The target is the ribosome assembly RNA-binding protein YhbY from Pseudomonadota.

Target sequence: MSKKSNQDIRQFRAIGHKLKPVVTVAGNGLTDNVVSEVERALEQHELIKIKLAVGGKEAKTAVTEELCDRTGAEVVQSIGNVILVLRRTAQPDPRLSNLLRVI

Starting minibinder sequence: GLLERIAERIEAILDRLDEELDEEFPAAEAGIADPLERYRAAYEVNIRYMRRKRRVLRIAERLGVRVQAGIAEFQERYNRQSYADVVARYRERN

The predicted pose of the binder on its target:
């Protein structure tokens, strides 16, 4: 299994620049409801922005690591209080996937 | 400035293409019962629209508007690869 890492990552970030956050993680952290919301968004869109409205840098890092561990997503970019995460699905929806249909 | 106005018109054109795309998905899939052929129809709509967007972005570049021209080309290639992956998985199950 090979990854087209650097060029693909640049394009994922370029797509991400056009996206708005679809989930916010607040002070209660990654509750089951928040994780379910992230799972649904990843399954539909594959590439999503998540706003981290949690404490400082250490809390944002911890939430990001837990989110990736629980969902299997990978971080493509982190800017301020927002992360861009990717998880490809086996049967993406051509209408909804931000990798297939975005501008 | 002039470049900003051109960029706004380019964005409006791209927005209209997205609206047309939304209308074409149900039309392209209408009457198709086979799940794989429905998936193919949706992918072909995306490919056609990525080509249209690429043409618009090339014109924008010639007019001096800064654009991310590589996104449309990447998304077209990604659509083709994603479709091939879906077909392979469908054949393994059926």
């Amino acid at each position: 299994m090979s990854k087209k890492s650097n060029q693909d990552i640049r394009q994922f970030r370029a797509i991400g620049h056009k996206l708005k956050p679809v989930v916010t993680v607040a002070g209660n952290g990654l509750t089951d409801n928040v994780v379910s919301e992230v799972e649904r968004a990843l399954e539909q869109h594959e590439l999503i922005k998540i706003k981290l409205a949690v404490g400082g840098k250490e809390a944002k890092t911890a939430v990001t690591e837990e989110l990736c561990d629980r969902t299997g997503a990978e971080v493509v970019q982190s800017i301020g209080n927002v992360i861009l995460v990717l998880r490809r699905t086996a049967q993406p929806d051509p209408r909804l996937s931000n990798l297939l249909r975005v501008i | 400035g002039l470049l900003e106005r051109i960029a706004e018109r380019i964005e409006a054109i791209l927005d209209r293409l997205d609206e047309e795309l939304d209308e074409e998905f149900p039309a392209a899939e209408a009457g198709i019962a086979d799940p794989l052929e429905r998936y193919r129809a949706a992918y072909e709509v995306n490919i056609r629209y990525m080509r249209r967007k690429r043409r618009v972005l090339r014109i924008a570049e010639r007019l001096g508007v800064r654009v991310q021209a590589g996104i449309a080309e990447f998304q077209e290639r990604y659509n083709r690869q994603s479709y091939a992956d879906v077909v392979a998985r469908y054949r393994e199950r059926n």

Nothing here is measured: all structures and effects on binding are a model's predictions.

In this binder, mutating glutamine 68 to aspartate and asparagine 79 to alanine is predicted to boost binding. Loop residue 68 loses a marginal contact with target Ala14, and position 79 in helix 3 gives up its hydrogen bond to the backbone of target Leu100. Binder Asn46 takes over that bond, so the smaller alanine may let its neighbours settle differently, though neither mutation is tested alone. This mutant becomes the parent sequence.

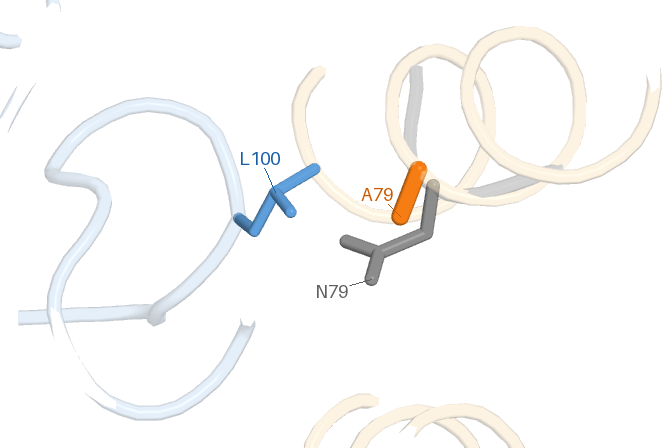
Asparagine 79 to alanine beside target Leu100, with the old side chain gray, the new one orange and the target blue. In every panel, a dashed line is a polar contact in that particular model; the discussion ignores those that don't recur across predictions.

For the alanine 42 to leucine and glutamine 75 to valine mutant, we'd expect binding to be far weaker than the parent's. Ala42 only grazes target Pro94, while Gln75 hydrogen-bonds to the target backbone at Asn98 and Arg101. A valine side chain cannot make those bonds, but no reliable complex emerges to support that explanation. The parent stays.

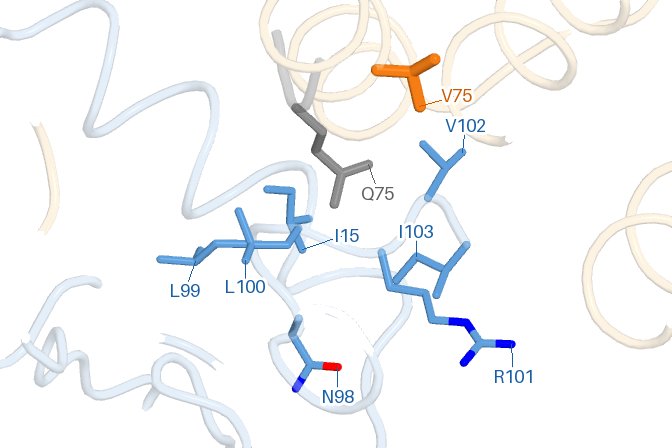
Glutamine 75 to valine, laid onto the parent's pose, near target Ile15 and Asn98 through Ile103.

Mutating glutamate 29 to lysine and phenylalanine 74 to leucine greatly weakens predicted binding. The charge reversal removes a salt bridge to target Arg95. Phe74 spans Asp8, Gln11, Phe12 and Ile15 on a target helix, whereas leucine reaches only Gln11. Either loss could matter, and neither mutation is kept.

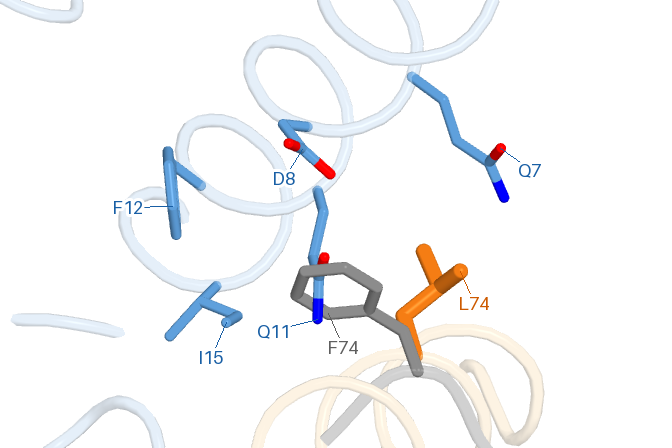
Phenylalanine 74 to leucine, with target Asp8, Gln11, Phe12 and Ile15.

If we mutate asparagine 46 to phenylalanine, the binder is expected to bind more strongly. This helix 2 position trades its hydrogen bond to the backbone of target Leu100 for packing against both Pro94 and Leu100. An aromatic ring plausibly suits these nonpolar side chains. Phe46 joins the parent sequence.

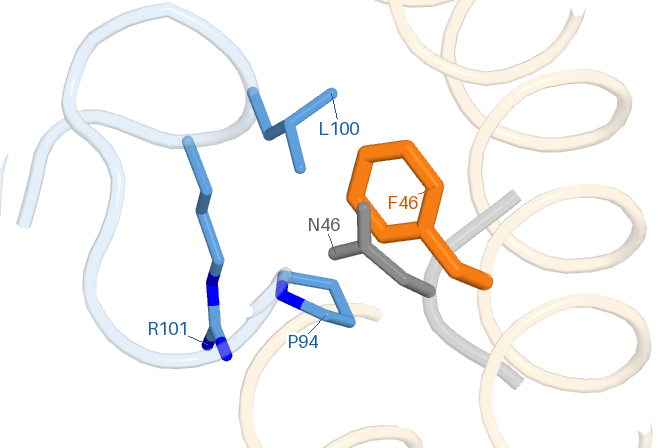
Asparagine 46 to phenylalanine, with target Pro94, Leu100 and Arg101.

With leucine 21 to methionine and methionine 50 to leucine installed, the design is predicted to be a superior binder. Position 21 eases away from target Arg101, and Leu50 just brushes target Ile103. The benefit may be indirect, since binder Lys53, Leu57 and Ile71 now gather around Ile103. Both mutations carry forward.

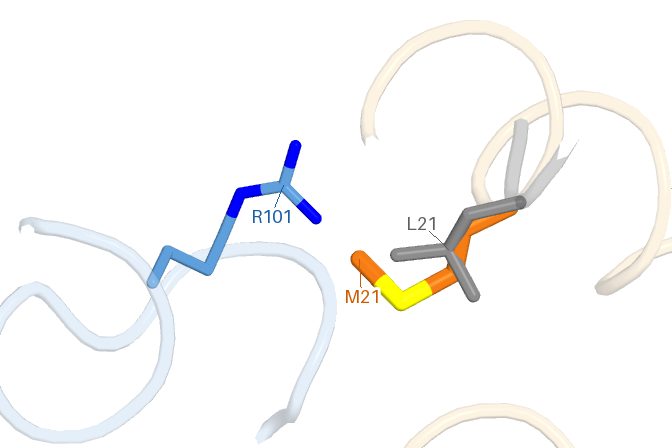
Leucine 21 to methionine, with target Arg101.

Once phenylalanine 46 to isoleucine and glutamine 75 to methionine are introduced, the modelled interaction weakens sharply. Ile46 still meets target Pro94 and Leu100. Met75 packs broadly but loses glutamine's hydrogen bonds to the target backbone at Leu100 and Val102, suggesting that nonpolar contact is a poor substitute there. The parent is retained.

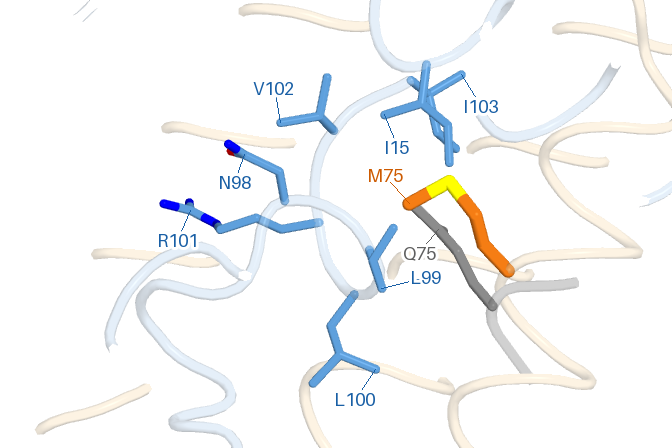
Glutamine 75 to methionine, with target Ile15 and Asn98 through Ile103.

In this binder, serine 82 to tryptophan greatly reduces predicted binding. The helix 3 serine rests against target Pro92, and tryptophan reaches Pro94 as well. However, binder Tyr39 loses its hydrogen bond to the Pro92 backbone, and binder Val86 leaves target Gln91. The bulky ring probably crowds this loop, and serine stays.

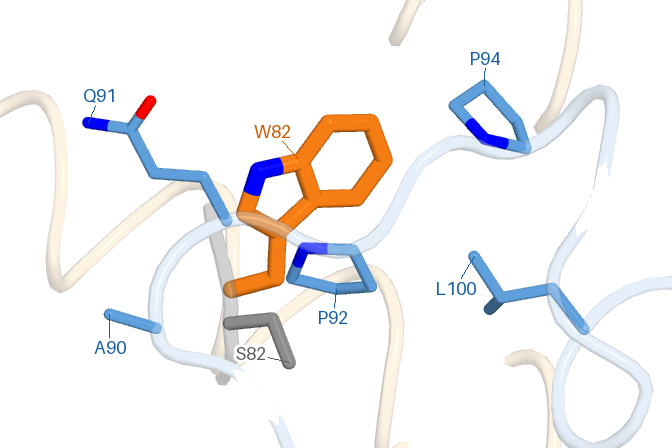
Serine 82 to tryptophan, with target Ala90, Gln91, Pro92, Pro94 and Leu100.

For the isoleucine 71 to aspartate and phenylalanine 74 to aspartate mutant, we'd expect much weaker binding than the parent's. The original pair covers a largely nonpolar target patch that includes Phe12, Ala14, Ile15, Leu99 and Ile103. The aspartates hardly reach the target and the binder shifts, consistent with short, charged groups fitting poorly here. Both are dropped.

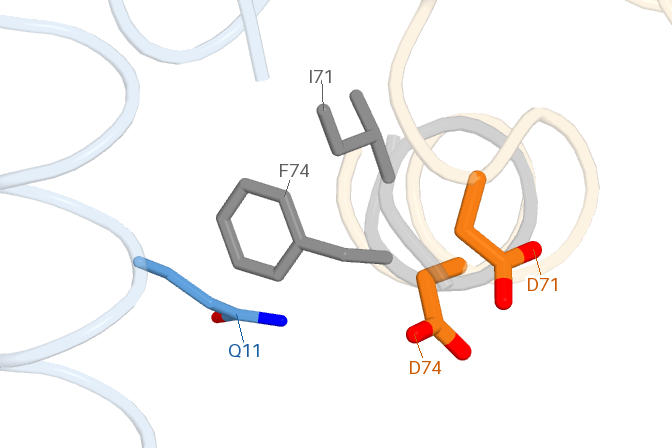
Isoleucine 71 and phenylalanine 74 to aspartate near target Gln11, with the old binder laid onto the new pose.

Mutating aspartate 22 to histidine and phenylalanine 74 to aspartate severely weakens computed binding. The pair removes both a salt-bridge partner of target Arg101 and the ring that lies on the target helix. The mutant cannot be placed reliably, so its contacts are unknown, and the parent stands.

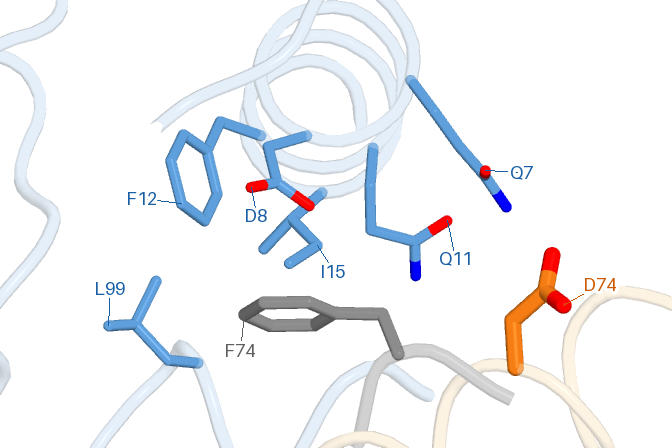
Phenylalanine 74 to aspartate, with target Asp8, Gln11, Phe12, Ile15 and Leu99.

If we mutate glycine 70 to aspartate and phenylalanine 74 to aspartate, the binder is predicted to bind far less strongly. Gly70 skims target Gln11, and its replacement finds no lasting partner. Asp74 keeps only Gln11 of the ring's former contacts, which seems the larger loss. This mutant is set aside.

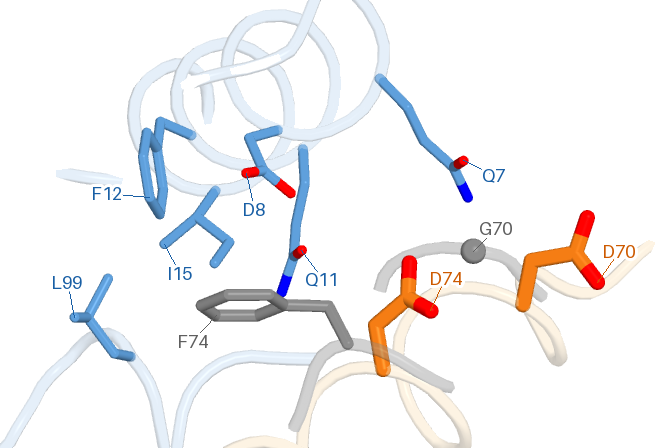
Glycine 70 and phenylalanine 74 to aspartate, with target Asp8, Gln11, Phe12, Ile15 and Leu99.

With alanine 30 to aspartate and aspartate 68 to glutamine installed, the design is expected to be a markedly inferior binder. Loop position 30 has no stable contact either way. In the current parent, Asp68 forms a salt bridge with target Arg10; glutamine loses it, and the binder shifts. That bridge may help position the binder, though an indirect effect of Asp30 is also possible. The parent is unchanged.

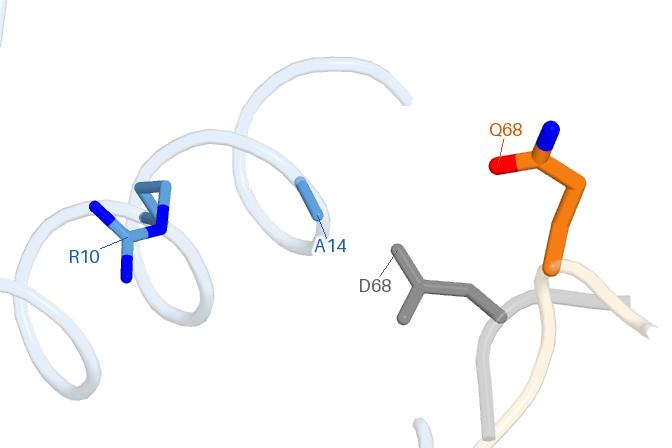
Aspartate 68 to glutamine, with target Arg10 and Ala14.

Once glutamate 29 to leucine and leucine 57 to isoleucine are introduced, the predicted interaction weakens. Leu29 lies against target Arg95 but cannot pair with its charge as glutamate does, and Ile57 keeps only a faint contact with target Ile103. Either change could be responsible, and neither carries forward.

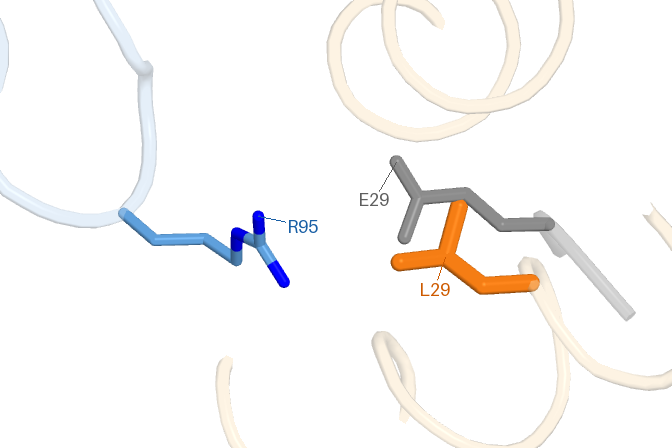
Glutamate 29 to leucine, with target Arg95.

In this binder, mutating tyrosine 39 to leucine and phenylalanine 74 to aspartate sharply reduces modelled binding. Leu39 still touches target Gln91 but loses the hydrogen bond to the Pro92 backbone. Asp74 sheds most of the ring's packing and sits near target Asp8, where like charges probably repel. We keep the parent.

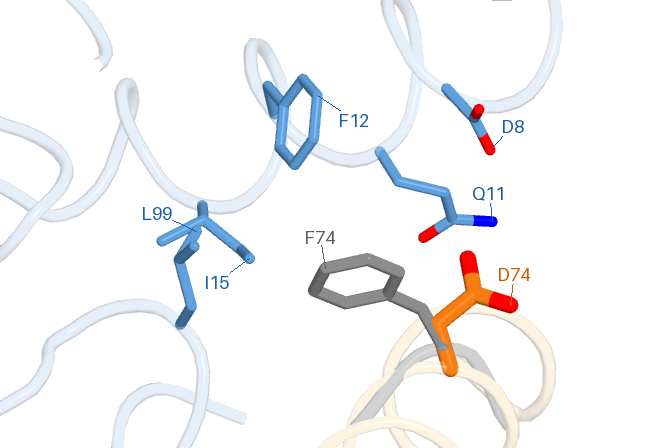
Phenylalanine 74 to aspartate, with target Asp8, Gln11, Phe12, Ile15 and Leu99.

For the phenylalanine 25 to glutamate and aspartate 68 to methionine mutant, we'd expect binding about on par with the parent's. Position 25 loses its packing against target Pro94 and Arg95. Met68 gives up the bridge to target Arg10 but spreads across Ala14, Ile15, Lys18 and Ile103. Gains and losses may cancel, and the parent remains.

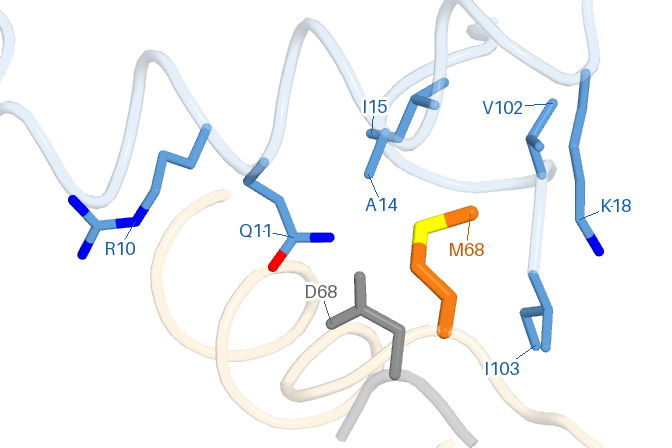
Aspartate 68 to methionine, with target Arg10, Ala14, Ile15, Lys18 and Ile103.

Mutating phenylalanine 46 to asparagine and valine 86 to threonine has essentially no effect on predicted binding. Asn46 keeps target Pro94 but loses Leu100, while Thr86 retains target Gln91 and adds a hydrogen bond to the Ala90 backbone. Since phenylalanine outperforms asparagine as a single change, the new bond may offset losing the ring. Neither mutation is adopted.

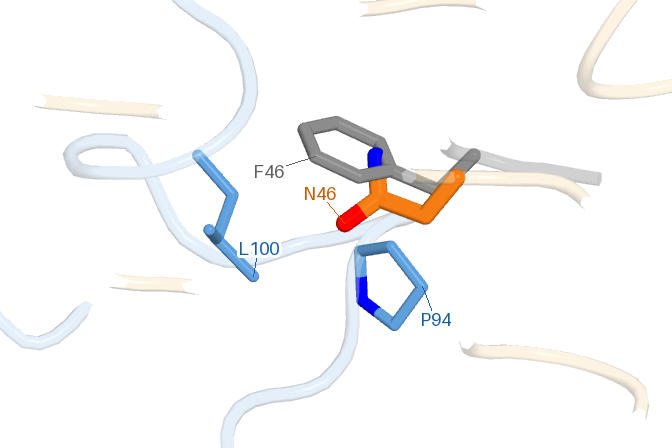
Phenylalanine 46 to asparagine, with target Pro94 and Leu100.

If we mutate tyrosine 39 to leucine and phenylalanine 74 to serine, the binder is expected to bind much less strongly. Leu39 again lacks the bond to target Pro92, and Ser74 offers a hydrogen bond to target Gln11 in place of broad packing. Serine is neutral, so charge repulsion is unlikely to be the whole explanation for the aspartate mutants. The parent stays.

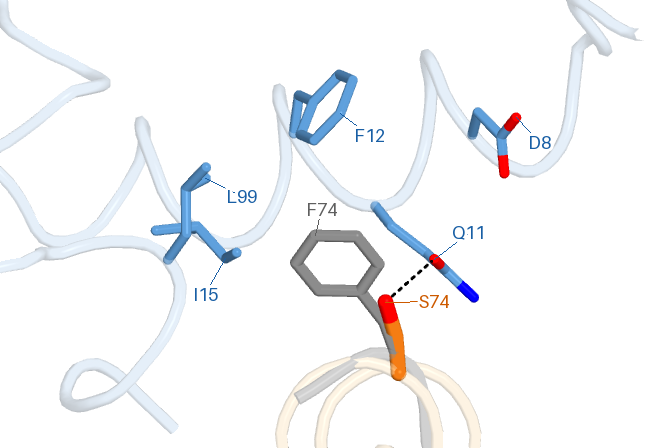
Phenylalanine 74 to serine, with target Asp8, Gln11, Phe12, Ile15 and Leu99.

With aspartate 22 to tryptophan installed, the design is predicted to be a far inferior binder. This helix 1 position exchanges a salt bridge with target Arg101 for packing against Arg95, and binder Leu57 loses target Ile103. The charge pair likely matters, although added bulk may also contribute. Asp22 is kept.

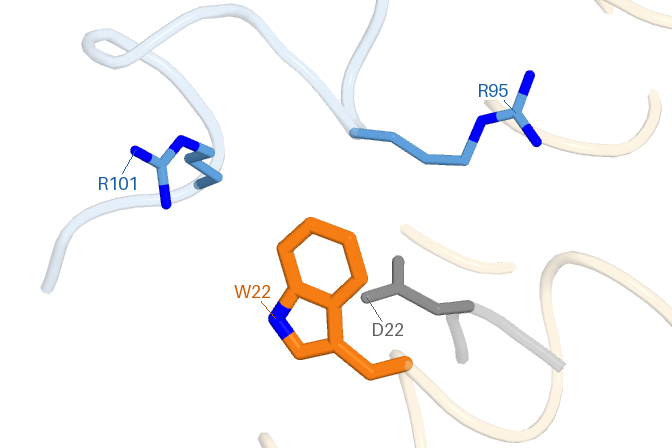
Aspartate 22 to tryptophan, with target Arg95 and Arg101.

The best design overall carries leucine 21 to methionine, asparagine 46 to phenylalanine, methionine 50 to leucine, glutamine 68 to aspartate and asparagine 79 to alanine. It is predicted to bind far better than the start, with a confidently modelled interface.

Final sequence: GLLERIAERIEAILDRLDEEMDEEFPAAEAGIADPLERYRAAYEVFIRYLRRKRRVLRIAERLGVRVDAGIAEFQERYARQSYADVVARYRERN

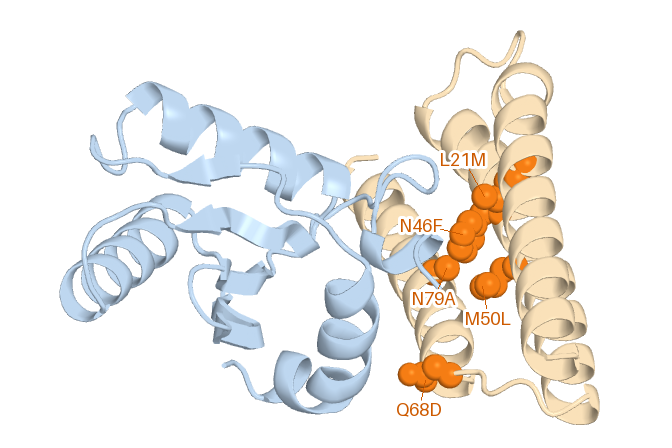
The final complex, with the target pale blue, the binder pale orange and side chains that differ from the start as orange spheres.

The predictions favor a large aromatic side chain at binder position 74 and a nonpolar one at 71, covering the target helix around Phe12 and Ile15. Every mutant lacking Phe74 fares much worse, although each carries a second mutation. Along the target's C-terminal stretch, they favor binder Phe46 against Pro94 and Leu100, binder Leu57 against Ile103, and side chains that hydrogen-bond to the target backbone, as binder Gln75 and Tyr39 do.

Around this core, the predictions favor acidic binder residues at 22, 29 and 68, facing target Arg101, Arg95 and Arg10 respectively, though nonpolar packing from 68 may be an alternative. They argue against tryptophan at binder positions 22 or 82 and, on the evidence of paired mutations, against smaller or acidic side chains at 74 and nonpolar replacements for Gln75.